# Side-chain recognition between a minibinder and a RidA family protein

The target is a bacterial RidA family protein.

Target sequence: MTDRQMIVPDGMKLLYDQAGYAPAVKVGKTLYCAGQVGRTPELLVIADPEQQFLAAWENLRLVLEAGGCDFADVVEMTTYHVDMHCHMPIFRRVKDEIFPRGICAWTCIGVSELARPGLLVEIKCVAVQR

Starting minibinder sequence: MSEAERELIDHLRKYPKSTEKMKKRMKRALEKAKRKWEEAEDPEEKAKAKEAYIAQALYNKKYMERKKARFERKTKAKLEAIAAE

Predicted starting complex, target first:
Amino acid sequence: MTDRQMIVPDGMKLLYDQAGYAPAVKVGKTLYCAGQVGRTPELLVIADPEQQFLAAWENLRLVLEAGGCDFADVVEMTTYHVDMHCHMPIFRRVKDEIFPRGICAWTCIGVSELARPGLLVEIKCVAVQR
Amino acid sequence: MSEAERELIDHLRKYPKSTEKMKKRMKRALEKAKRKWEEAEDPEEKAKAKEAYIAQALYNKKYMERKKARFERKTKAKLEAIAAE
């Protein structure tokens, strides 16, 4: 038996029920997070880029907190961007306001599209509970 | 003053500033979404703009509720840490 714990924040039960995957899986002190995007709890895509990025970070915060972590516990992060060069200045400004500097391995990658029309970023990370 | 007390004071001071900044951002985005909806003439574009406006409005309300709840939870935890000293 693996010692995995399914992490589903309040407000993400609709996503879990419909999509059939966990927002995160915790094994020991390590939290493996599914990618988070800028959608409302009702699964509506937020159109404004700055607000979408803020929502993606807030969704990640909810998952981390449900797993007993916060942003400072993130050790590795991959971000996937649509129209990366157009949106990166706004994304970096929002990230600098929210995410602690210099604490994790960060990779950012441009992609042609994400799962729903209008999505501009997906934030995937691994955190280790301290 | 202890480190725990200093952390509480910083926490209390930061919340109004970050909240006001976010309210301004969300208000601007909601007004922009509303204008796009009102100005759209093509039925398909208008339906998309309406959905975007609704998404922004729902996000704004839920975000502020969560931000307040998180602030209250962290305030309680910091007060408990001071009392445990």

All structures and outcomes here are computed predictions rather than measurements, and real binding may differ.

## 1. R25H

The R25H mutant is predicted to bind far more loosely than the template, meaning the best design so far, here the starting sequence. In binder helix 1, R25 rests against target E50 and forms salt bridges with E50 and E97, despite lying near target R93. Histidine cannot be placed reliably, so its contacts are unknown. Being shorter and mostly uncharged, it probably cannot bridge these carboxylates.

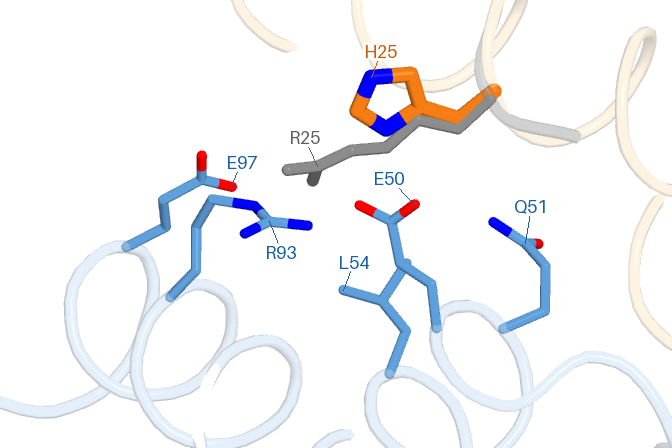
R25H beside target E50, Q51, L54, R93 and E97, with the old side chain gray, the new one orange and target residues blue. Here and below, any dashes link polar atoms that lie close in one sampled model; the discussion ignores those that don't recur across predictions.

## 2. A29Q

With A29Q in place, predicted binding is weaker than for the template. Glutamine, like alanine at this helix 1 position, touches target D48 and Q51. Elsewhere, binder Y59 reaches target P41 and binder R66 pairs with target E58, but binder E51 and A55 leave target L44, and binder Q56 loses its hydrogen bond to target Q51. The larger residue seems to alter how the binder sits.

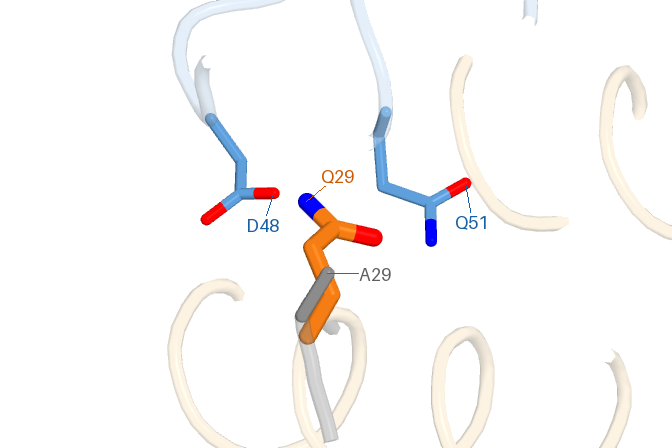
A29Q beside target D48 and Q51.

## 3. R25E

Once R25E is made, the modelled interaction is undermined. The salt bridges to target E50 and E97 disappear, and the new carboxylate sits near E50, where repulsion is likely. Both replacements suggest a need for positive charge here, although the contacts do not explain why glutamate costs less than histidine.

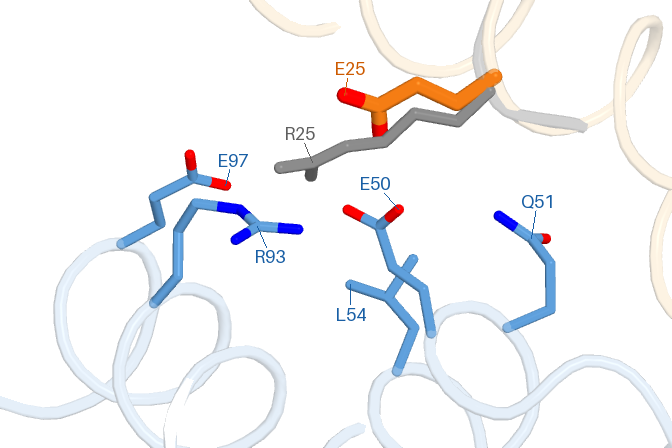
R25E with target E50, Q51, L54, R93 and E97.

## 4. K50R

K50R is expected to be neutral for binding. Neither lysine nor arginine at this position in binder helix 2 keeps a lasting contact with the target, and the charge is conserved. The template retains lysine.

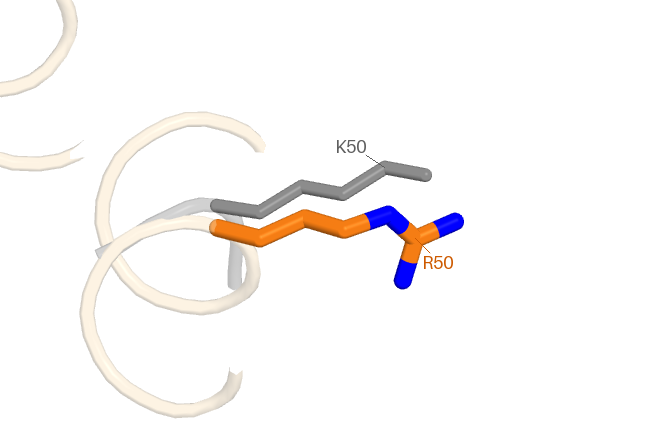
K50R, with no target residue near enough to be shown.

## 5. R73W

The R73W mutant is probably indistinguishable from the template in predicted binding. Binder R73, in helix 2, forms a salt bridge with target E65, whereas tryptophan finds no stable partner. That bridge appears dispensable, perhaps because binder R70 also pairs with E65. The edit is not kept.

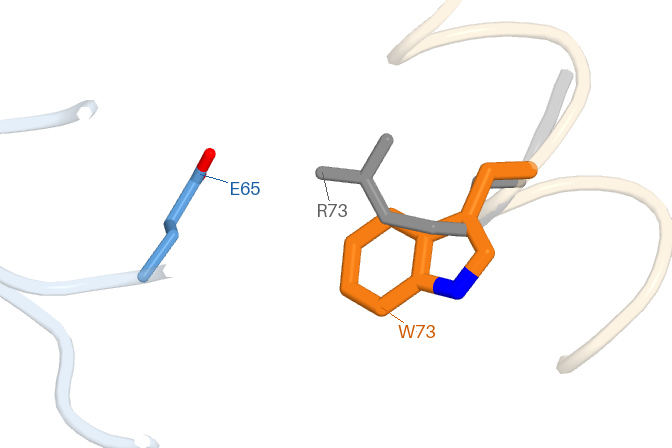
R73W beside target E65.

## 6. A33E

With A33E in place, binding is predicted to be stronger, and this mutant becomes the template. Binder A33, in helix 1, has no persistent target contact. Glutamate lies near target D48, a seemingly unfavorable meeting of like charges, but neighboring binder K32 now settles against D48 and forms a salt bridge. The benefit may therefore be indirect, arising from the placement of that lysine.

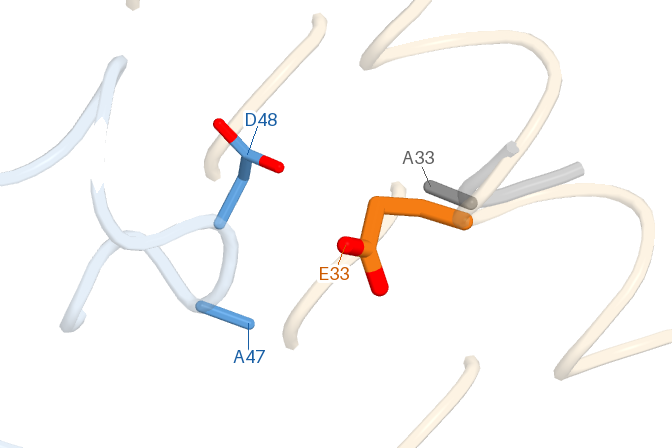
A33E with target A47 and D48.

## 7. R66N

Once R66N is made, the computed interaction is strengthened, and the edit joins A33E in the template. Both arginine and asparagine at this helix 2 position lie against target L62. Binder R25 and K32 lose their packing against target E50 and D48, respectively, while keeping their salt bridges. No contact is gained, so the contacts leave the improvement unexplained.

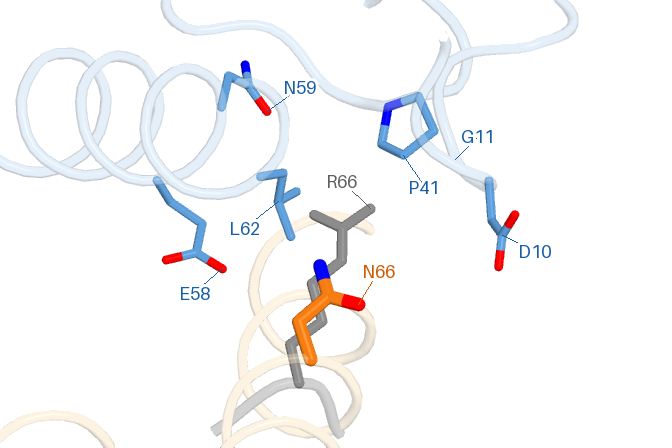
R66N among target D10, G11, P41, E58, N59 and L62.

## 8. E33R

E33R is predicted to be unfavorable for binding. Arginine removes the like-charge pairing with target D48 and touches target A47, while binder R25 regains its packing against target E50. However, the salt bridge between binder K32 and target D48 is lost. Alanine also lacks that bridge, which supports the inference that glutamate helps through its neighbor. E33 stays.

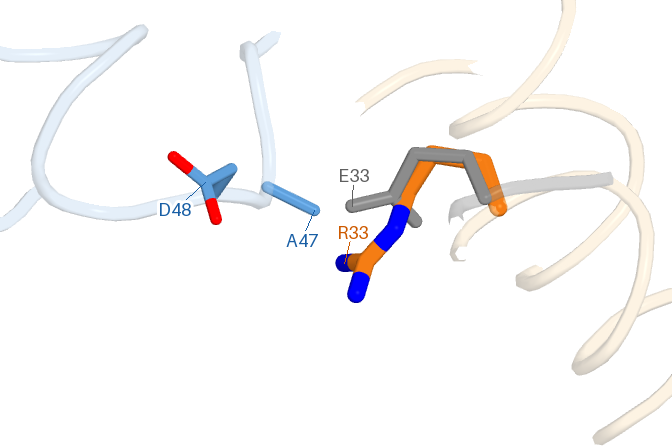
E33R with target A47 and D48.

## 9. A55S

The A55S mutant is expected to bind more loosely than the template. Serine in binder helix 2 preserves alanine's contact with target L44 and adds a hydrogen bond to the backbone of target V45; binder K32 also gains packing against target D48. A hydroxyl must shed water to enter an interface, and here the new bond may not repay that cost.

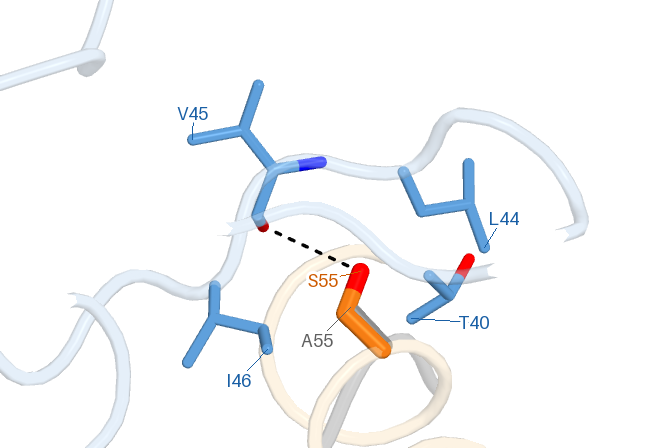
Binder edit A55S beside target T40, L44, V45 and I46.

## 10. A29L

With A29L in place, predicted binding is far weaker than for the template. Leucine touches target E50 as well as Q51, binder R28 gains a salt bridge to E50, and binder Y59 meets target P41. Meanwhile, binder E51 and A55 part from target L44, and binder L58 from target E42. As with glutamine, added bulk on helix 1 appears to pull helix 2 out of its fit with the target loop.

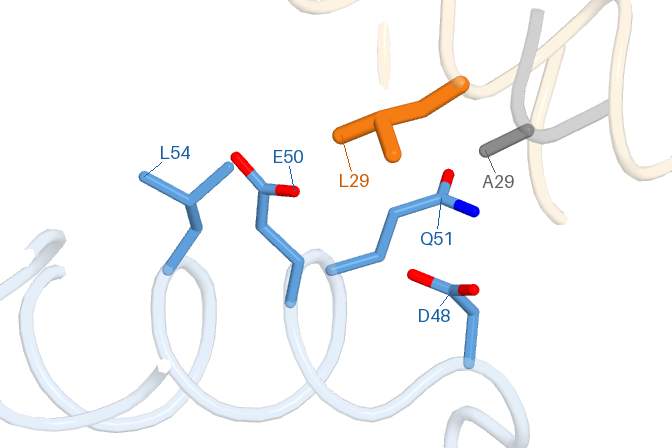
A29L among target D48, E50, Q51 and L54.

## 11. A52L

Once A52L is made, the modelled interaction is severely undermined. Binder A52, in helix 2, only grazes target A47, whereas leucine presses against it. Binder K32 and Y59 gain packing against target D48 and Q51, respectively, and binder E33 is no longer close to D48. These changes do not account for so large a loss, though there may be too little room for leucine beside the loop.

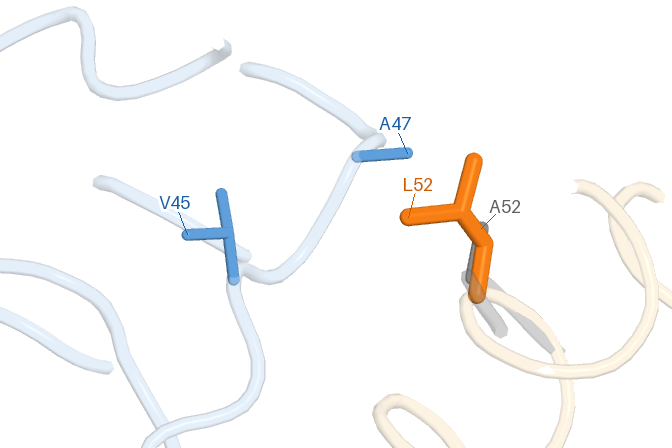
A52L beside target V45 and A47.

## 12. L58F

L58F is computed to be unfavorable for binding. Leucine in binder helix 2 contacts target E42; phenylalanine spreads across target T40, E42 and L44, and binder Y59 gains contact with target L54. Broader contact need not mean a better fit, and the rigid ring may match this loop less well than leucine does.

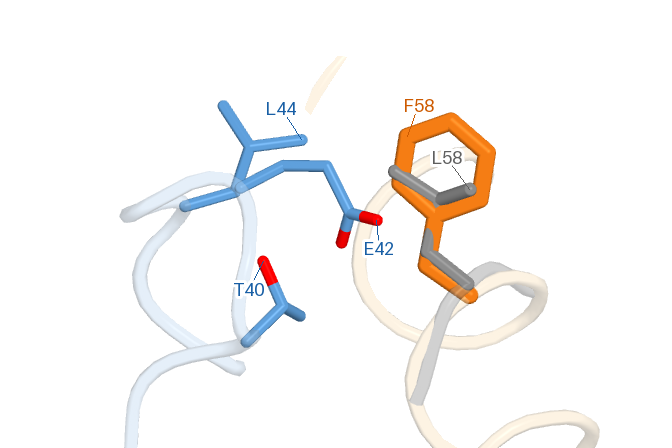
L58F with target T40, E42 and L44.

## 13. Y63F

The Y63F mutant is predicted to bind about as tightly as the template. Either ring at this helix 2 position rests against target E58, suggesting that the hydroxyl contributes little. Tyrosine is retained.

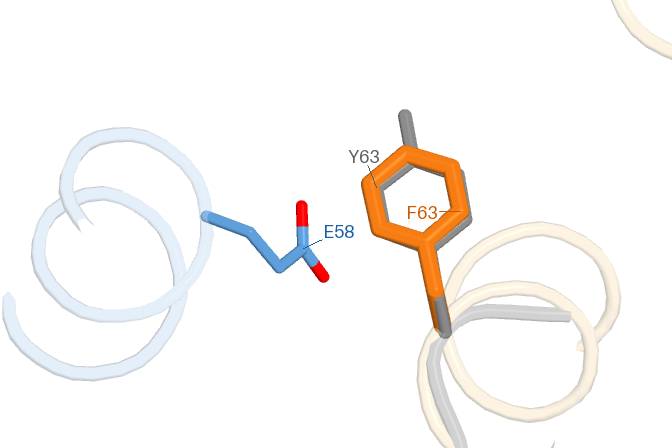
Y63F beside target E58.

## 14. R70N

With R70N in place, binding is expected to be weaker than for the template. Binder R70, in helix 2, lies along target R61 and E65 and forms salt bridges with E58 and E65. Asparagine still touches R61 and hydrogen-bonds to it, but gives up the bridges. Binder Y63 also leaves target E58 and binder R73 approaches the like-charged target R61, although binder K32 gains packing against target D48. Arginine's ion pairs apparently outweigh its own proximity to R61.

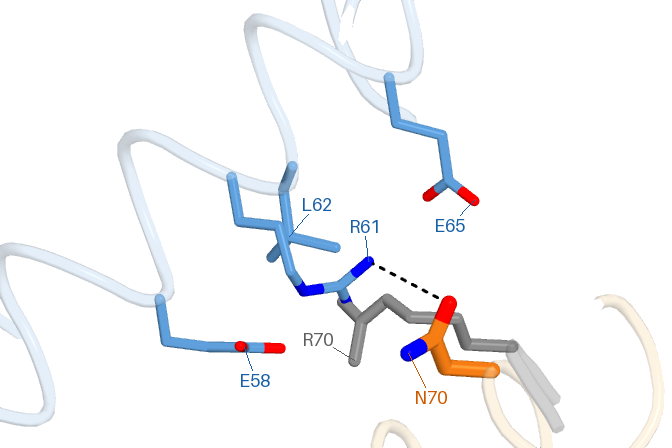
R70N among target E58, R61, L62 and E65.

## 15. Y59F

Once Y59F is made, the predicted interaction is strengthened, and the edit enters the template. Tyrosine in binder helix 2 contacts target I46 and A55 and hydrogen-bonds to the backbone of that alanine. Phenylalanine loses the bond but keeps the packing and extends it to target L54, while binder N66 gains a hydrogen bond to target E58. This nonpolar patch plausibly suits a ring with no hydroxyl to accommodate.

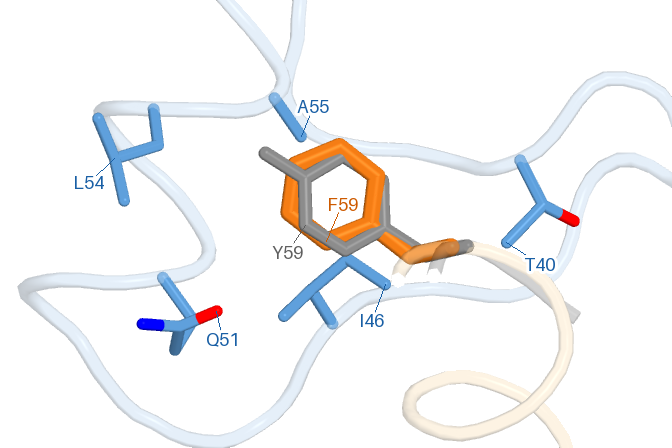
Y59F among target T40, I46, Q51, L54 and A55.

## 16. E51D

E51D is predicted to be neutral for binding. Binder E51, in helix 2, leans on target L44, which the shorter aspartate scarcely reaches. Binder I54 comes into contact with L44, possibly making up the difference. The template keeps glutamate.

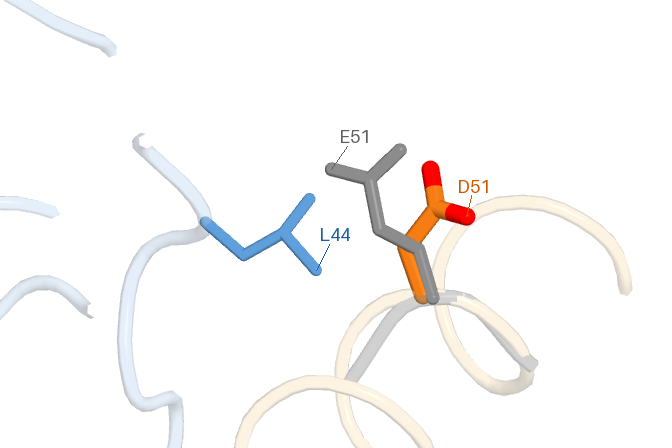
E51D beside target L44.

## What the target favors

The best design in the series carries A33E, R66N and Y59F. Its interface is modelled with confidence, and its predicted binding is far better than that of the starting sequence.

Final sequence: MSEAERELIDHLRKYPKSTEKMKKRMKRALEKEKRKWEEAEDPEEKAKAKEAYIAQALFNKKYMENKKARFERKTKAKLEAIAAE

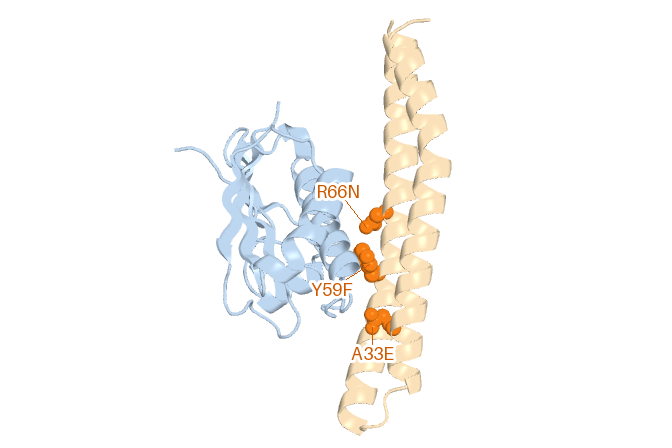
The final complex, with the target pale blue, the binder pale orange and the side chains that differ from the start as orange spheres.

The predictions favor long, positively charged side chains facing the target's carboxylates: binder R25 at target E50 and E97, and binder R70 at target E58 and E65. Binder K32 pairs with target D48, apparently helped by glutamate at binder position 33. Positive charge is not needed everywhere, since binder R73 is replaceable and asparagine is preferred to arginine at position 66.

Against the nonpolar patch of target I46, L54 and A55, the predictions favor phenylalanine over tyrosine at binder position 59. Binder M22 and Q56 also meet the target, at L54 and Q51 respectively, but their importance is untested. Binder positions 50, 51 and 63 tolerate the conservative edits tried.

Along the target loop and nearby target Q51, the favored binder residues are alanine at positions 29, 52 and 55 and leucine at 58. The changes to avoid are added bulk at 29 or 52, a hydroxyl at 55, an aromatic ring at 58, charge reversal at 33, and loss of arginine at 25 or 70.